# Shaping a minibinder against a YopX domain protein

Our target is the YopX protein domain-containing protein from Phragmitibacter flavus: MQRSKQTFIPKMTSFSPKSTKYLQVGHFWMIPIDDRRCACGVVLALVKNGDGKLDSRSFLAGLVDWTGRTVPDEDSIQGRRIVVERFTHIKTIQMSGGEVIGKVEPWWDRSSEISKDDSIPSAGYNVLTILAKKLAST

We start from this 68-residue minibinder: NALDILDQYTEEEIFNFTIKQHKKFIKKIIKILKKEGLEYDEEELFFHAMGNKEELRKYLEELYKKNQ

Predicted starting complex, target first:
């Protein structure tokens, strides 16, 4: 570990979100693929229920077109394609990398809050990990 | 039993379920679990393995084991 050169200057302390009220658009987390590699998930949008209140457990996640041998950081992922979008549960973060580790400025053209659309594909706790493994195999 | 409902769908179908399709699918499962008198956490059942047939199978198998 190189301590004389910082490859990450934290803007924020990492945290394990208990609900979506602690999430912001652009928050990202690590998705372990295997013992050597990881991918990166990102919060694309927060989701409103039919009553107009934010869904406290689900959000729109994206998979960034990036894999690497180190923990993802803002510089590595900024501006890359979002290859998959899925409604997912907050436990997706807990059950993969465990913590939000940083935040990017959104480069995608999307509202920060969207209505729950029953037509959008859903993903459970490990679907993004499955998709990340496919990404790494390409 | 509820595993029979799961076997009516392919991995690809469940993987690609929209929220609406998942709701309908889970309602079928809940109907069977209620008929069989099994205890379950409805929120966890709904969210546990959304979009992942194998993980949902494991969850249901453990549920049956706990109640038998």
């Amino acid at each position: 570990m190189q301590r004389s050169k910082q490859t990450f200057i934290p803007k924020m302390t990492s945290f394990s979100p208990k609900s979506t009220k602690y999430l912001q658009v652009g928050h990202f987390w690590m998705i372990p693929i295997d013992d050597r590699r990881c991918a990166c998930g990102v919060v694309l949008a927060l989701v409103k229920n039919g009553d107009g209140k934010l869904d406290s457990r689900s959000f729109l996640a994206g998979l960034v077109d990036w894999t690497g041998r180190t923990v993802p950081d803002e510089d590595s992922i900024q501006g890359r394609r979002i290859v998959v979008e899925r409604f997912t549960h907050i436990k997706t973060i807990q059950m993969s990398g465990g913590e939000v580790i940083g935040k990017v400025e959104p480069w995608w053209d999307r509202s920060s809050e969207i209505s729950k659309d029953d037509s959008i594909p859903s993903a459970g706790y490990n679907v993004l990990t499955i998709l990340a493994k496919k990404l790494a195999s390409t | 039993n509820a595993l029979d409902i799961l076997d009516q769908y392919t991995e690809e179908e469940i993987f690609n379920f929209t929220i609406k399709q998942h709701k309908k699918f889970i309602k079928k499962i809940i109907k069977i679990l209620k008929k069989e008198g099994l205890e379950y956490d409805e929120e966890e059942l709904f969210f546990h393995a959304m979009g992942n047939k194998e993980e949902l199978r494991k969850y249901l198998e453990e549920l049956y084991k706990k109640n038998q």

The site on the target includes a loop from Lys116 to Tyr125, the helix that follows, a strand from Arg86 to His89, and nearby Arg57, Ser58 and Lys91.

Nothing here is measured: every structure and outcome is a computed prediction. Each variant changes the best binder so far, which we call the reference. The starting design has no reliable placement on the target.

## 1. Positions 43 and 47

We change glutamate 43 to arginine and phenylalanine 47 to methionine, both in the binder's fourth helix. Predicted engagement falls. We have reversed a charge and removed a ring, but neither design docks convincingly, so contacts cannot say which matters.

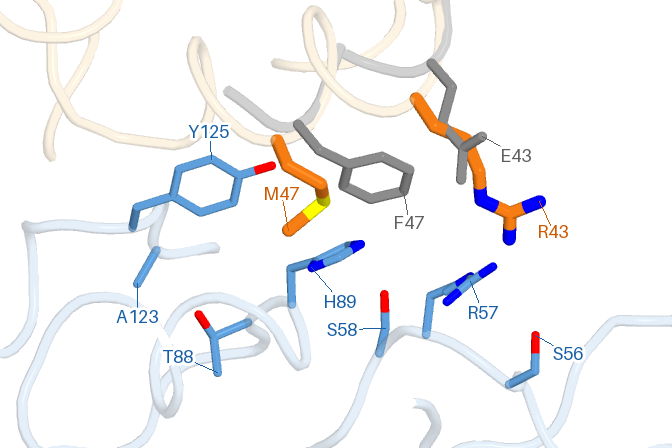
Glutamate 43 to arginine and phenylalanine 47 to methionine near target Arg57, His89 and Tyr125, with old side chains gray, new ones orange and target residues blue. Each close-up shows one of several predicted models, with close polar atoms joined by dashes; some don't hold up in repeat predictions, and the text doesn't count them.

## 2. Position 51

With glycine 51 to tyrosine, the binder is predicted to associate less readily. Placement stays uncertain. Glycine allows backbone shapes that other residues resist, and this loop may need one.

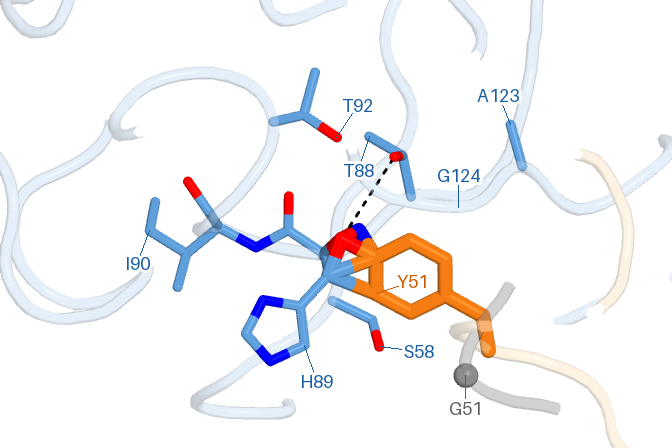
Glycine 51 to tyrosine near target His89, Ala123 and Gly124, with the old binder laid onto the new pose.

## 3. Position 43

The bottom line on glutamate 43 to aspartate is poorer predicted binding. The charge survives on a shorter side chain, so reach may matter, though we have no trustworthy contacts to check.

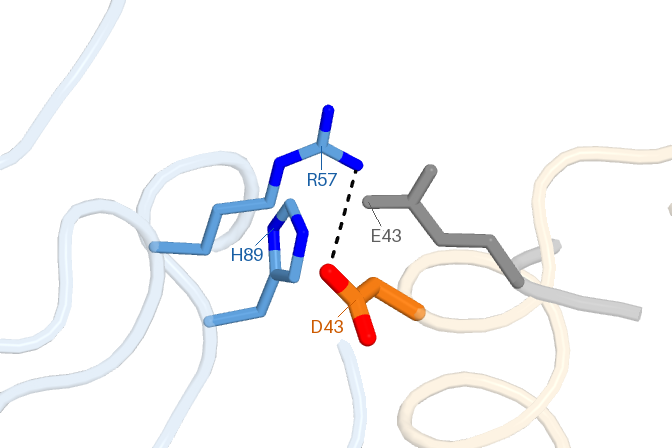
Glutamate 43 to aspartate near target Arg57 and His89.

## 4. Position 47

Phenylalanine 47 to tyrosine leaves the modelled hold about as it was. A definite pose does appear, with the binder's Tyr47 hydrogen bonding to target Ser58 and resting against His89 and Tyr125. The hydroxyl seems tolerated, but we keep the starting design.

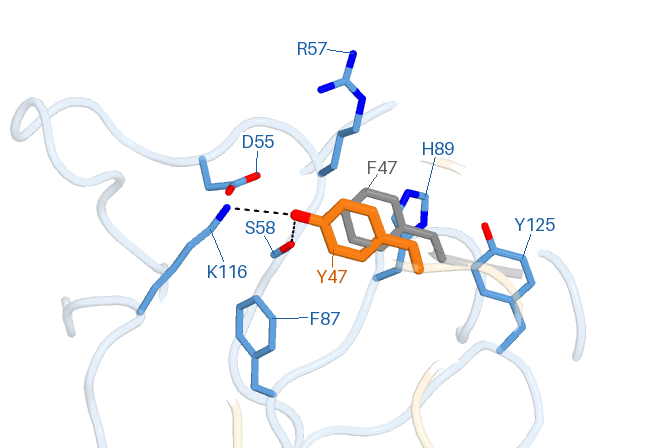
Phenylalanine 47 to tyrosine among target Ser58, His89 and Tyr125.

## 5. Position 18

For threonine 18 to phenylalanine, predicted affinity decreases. A small polar loop residue becomes large and oily, but with neither design settled on the target, the cause is unclear.

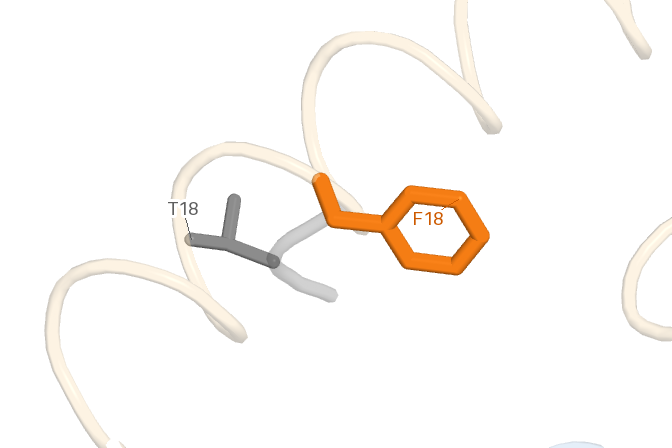
Threonine 18 to phenylalanine, with the old binder laid onto the new pose and no target residue close enough to draw.

## 6. Position 51

Glycine 51 to glutamine classes as affinity-reducing in the prediction. Again there is no dependable pose. Since polar and aromatic replacements both cost something, the loop may need glycine's smallness or flexibility.

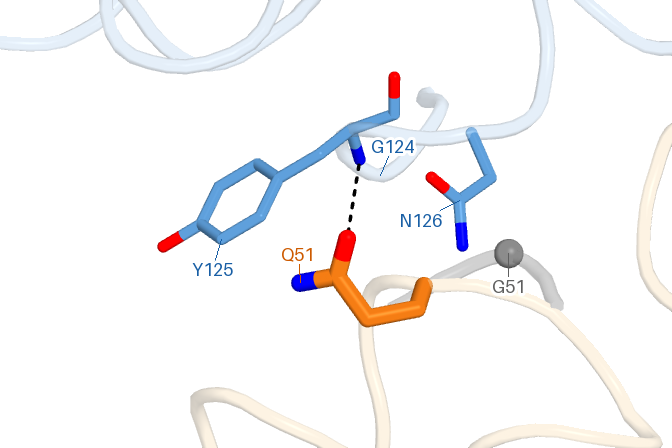
Glycine 51 to glutamine near target Gly124, Tyr125 and Asn126, with the old binder laid onto the new pose.

## 7. Position 50

Methionine 50 to alanine improves predicted engagement. The binder now takes a clear position, with its Ala50 against target Ser122 and Ala123 and a backbone hydrogen bond to Gly124. Trimming the side chain plausibly lets the two backbones approach. This becomes the reference.

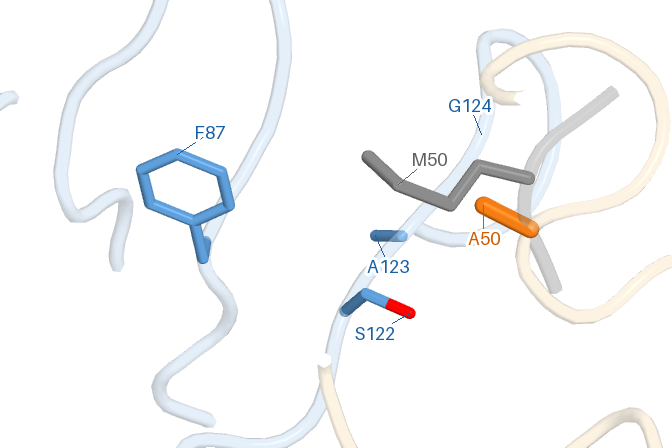
Methionine 50 to alanine beside target Ser122, Ala123 and Gly124.

## 8. Positions 43 and 51

Combine glutamate 43 to aspartate with glycine 51 to leucine, and the binder is expected to associate far less readily. In the reference, Glu43 forms a salt bridge with target Arg57 and a hydrogen bond with His89, while the binder's Gly51 just grazes target Val127. The variant loses its defined pose. Shorter reach or a crowded loop could each be responsible.

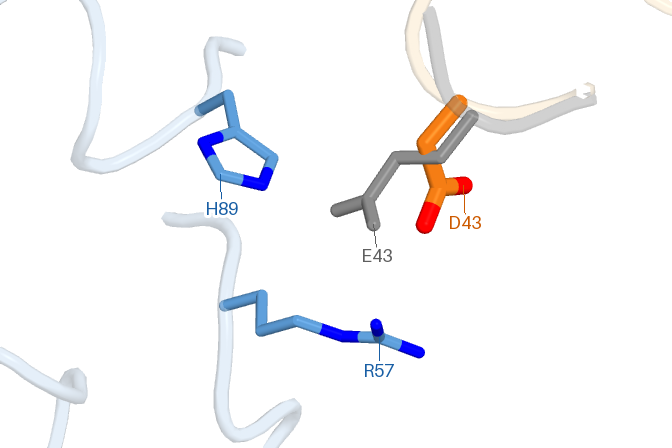
Glutamate 43 to aspartate near target Arg57 and His89, with the variant laid onto the earlier design's pose.

## 9. Position 19

Isoleucine 19 to histidine, in the third helix, leaves predicted binding essentially unaffected. Histidine keeps the backbone hydrogen bonds to target Asp118 and Ile120. It gives up packing against Phe87 and Ile120, but touches Lys116 and hydrogen bonds to Ser122. Meanwhile, the binder's Phe17 loses its backbone-to-backbone bond with target Ser122. Gains and losses appear to cancel, and isoleucine stays.

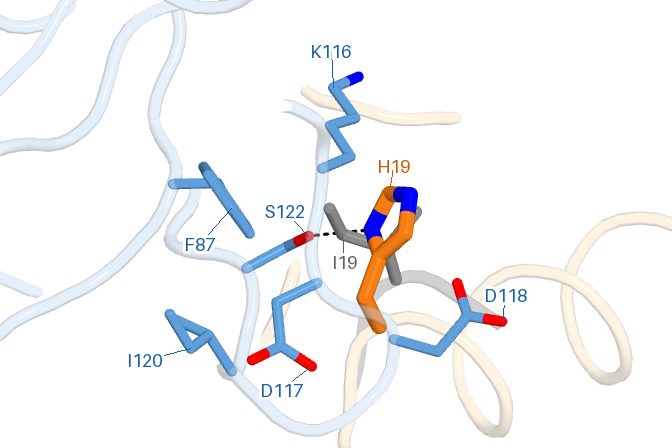
Isoleucine 19 to histidine among target Phe87, Lys116, Asp118, Ile120 and Ser122.

## 10. Positions 18 and 43

Threonine 18 to tyrosine with glutamate 43 to glutamine makes the modelled hold much looser. The reference's Thr18 hydrogen bonds to the backbone of target Asp118 and lies against Ser119, where a ring may fit poorly. Neutral glutamine, for its part, cannot form the salt bridge to target Arg57. No reliable pose remains, and we cannot separate the two effects.

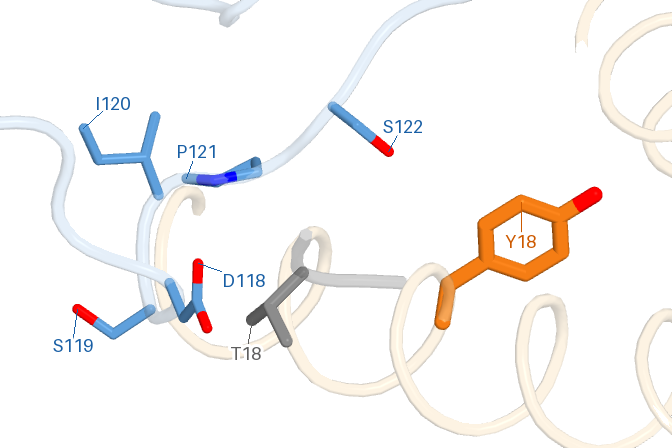
Threonine 18 to tyrosine near target Asp118, Ser119 and Ile120, with the variant laid onto the earlier design's pose.

## 11. Positions 43 and 50

With glutamate 43 to proline and alanine 50 to serine, predicted affinity drops sharply. Placement becomes uncertain. Proline removes the charge facing target Arg57 and can distort a helix, while serine adds a hydroxyl where alanine nestles against target Ser122 and Ala123. Either could contribute.

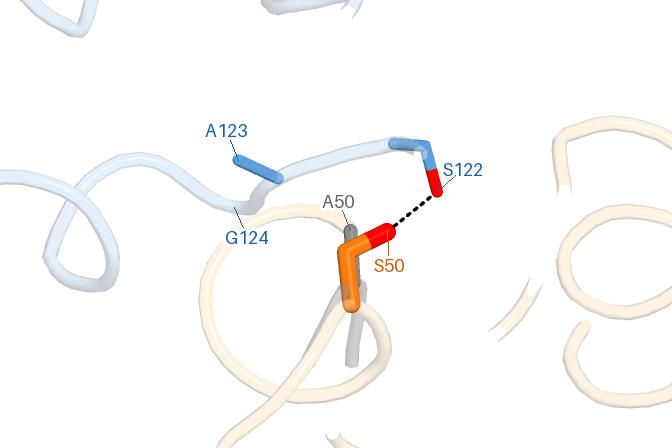
Alanine 50 to serine beside target Ser122, Ala123 and Gly124.

## 12. Position 20

Lysine 20 to histidine comes out as affinity-reducing in the model. Histidine still touches target Asp118 but loses lysine's backbone hydrogen bond to it. The binder's Ile19 also loses its backbone bond and packing with that aspartate, and the binder's Lys23 loses its salt bridge there. One change seems to unsettle the whole cluster.

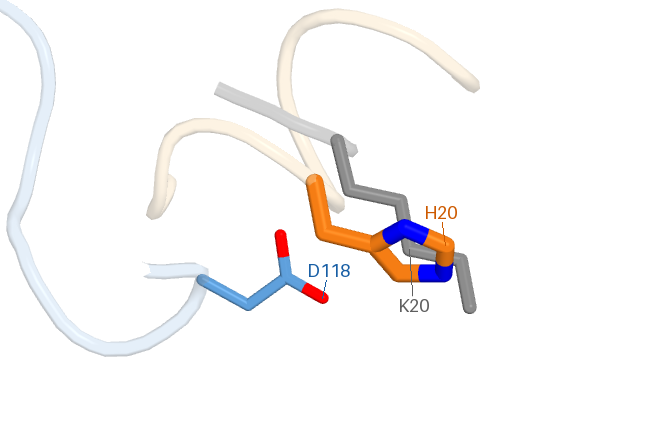
Lysine 20 to histidine beside target Asp118.

## 13. Positions 15 and 55

Phenylalanine 15 to leucine with glutamate 55 to aspartate greatly improves predicted engagement. In the binder's second helix, Leu15 keeps the backbone hydrogen bond to target Arg86 and the packing on Val127, but loses contact with Leu131. In the fifth helix, Asp55 only brushes target Tyr125 and Asn126; glutamate brushed just Asn126.

Elsewhere, the binder's Thr18 gains packing on target Ile120, and the binder's Asn52 on target Ile130. Smaller side chains may let the binder seat better, though we cannot credit either change alone. Both enter the reference.

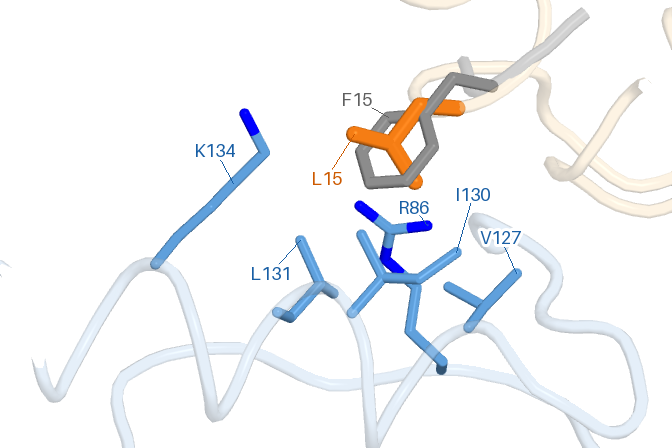
Phenylalanine 15 to leucine near target Arg86, Val127, Ile130, Leu131 and Lys134.

## 14. Position 18

With threonine 18 to aspartate, the binder is predicted to associate far less readily. Threonine sits against target Ser119 and Ile120, whereas aspartate yields no settled pose. A negative charge near target Asp118 may be unwelcome. Since aromatic replacements also fare poorly, threonine's compact, branched shape may matter too.

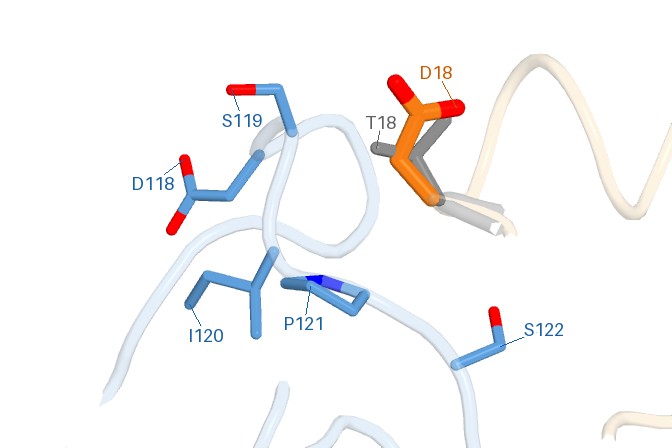
Threonine 18 to aspartate near target Asp118, Ser119 and Ile120.

## 15. Position 3

The bottom line on leucine 3 to phenylalanine is improved predicted binding. Neither residue, in the binder's first helix, makes lasting contact with the target, so contacts do not explain this. An effect on the binder's own fold is possible. This becomes the reference.

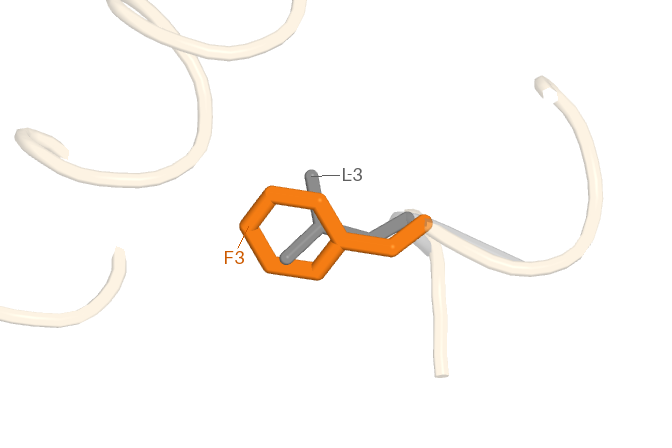
Leucine 3 to phenylalanine, with no target residue close enough to draw.

## 16. Positions 19 and 48

Isoleucine 19 to histidine with histidine 48 to tyrosine leaves the modelled hold much looser. The binder's His19 keeps its backbone bonds and adds a hydrogen bond to target Ser122, but stops packing on Phe87 and Ile120. Position 48 touches target Tyr125 before and after.

The binder's Glu43 gains a hydrogen bond to target His89, but other binder residues lose contacts: Phe17 its backbone-to-backbone bond with Ser122, Thr18 its packing on Ile120, and Glu44 its hydrogen bond to Tyr125. Histidine 19 was neutral earlier, which casts suspicion on the tyrosine, but the reference has since changed, so we cannot be sure.

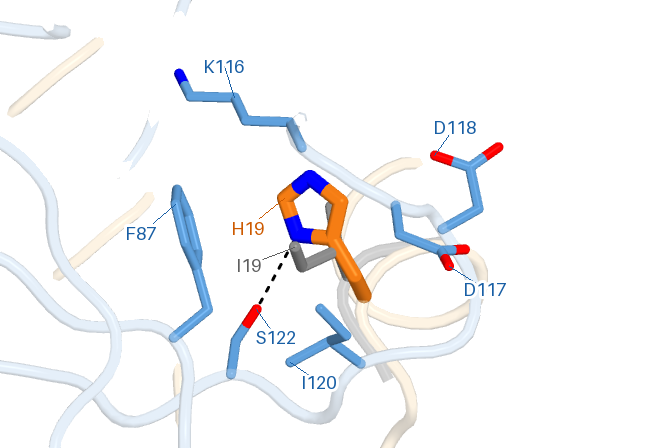
Isoleucine 19 to histidine among target Phe87, Asp118, Ile120 and Ser122.

## What the target asks of a binder

The best design overall is variant 15: NAFDILDQYTEEEILNFTIKQHKKFIKKIIKILKKEGLEYDEEELFFHAAGNKEDLRKYLEELYKKNQ

It carries leucine 3 to phenylalanine, phenylalanine 15 to leucine, methionine 50 to alanine and glutamate 55 to aspartate. Its modelled interface is well defined, and its predicted binding is far better than the start's.

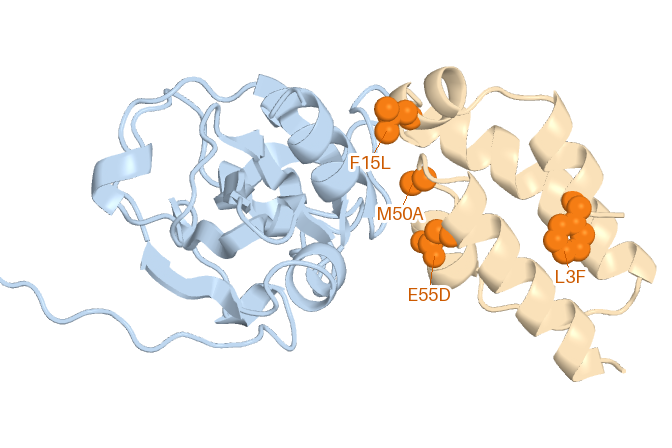
The final complex, with the target pale blue, the binder pale orange and side chains that differ from the start as orange spheres.

The predictions favor a binder that meets the target's loop backbone to backbone. Binder Phe17 pairs with target Ser122, Ile19 with Asp118 and Ile120, Lys20 with Asp118, Phe47 with Tyr125, and Ala50 with Gly124. The favored side chains there include a small alanine at 50 and lysine at 20, with threonine at 18 and glycine at 51 alongside.

Nonpolar packing comes from binder Leu15 against the target's helix at Val127, Ile130 and Leu131, from Ile19 against target Phe87 and Ile120, and from the ring at 47 between the target's strand and Tyr125.

Complementary charges complete the modelled interface. Binder Glu43 meets target Arg57, Glu44 meets Lys91, Glu12 meets Lys134, and Lys23 meets Asp118. Of these binder positions only 43 is varied, and every variant replacing its glutamate fares worse, though usually with a second change present.

The predictions therefore advise against shortening or neutralizing Glu43, and against a ring or an acid at 18, histidine at 20, methionine at 50, or a bulky side chain at 51.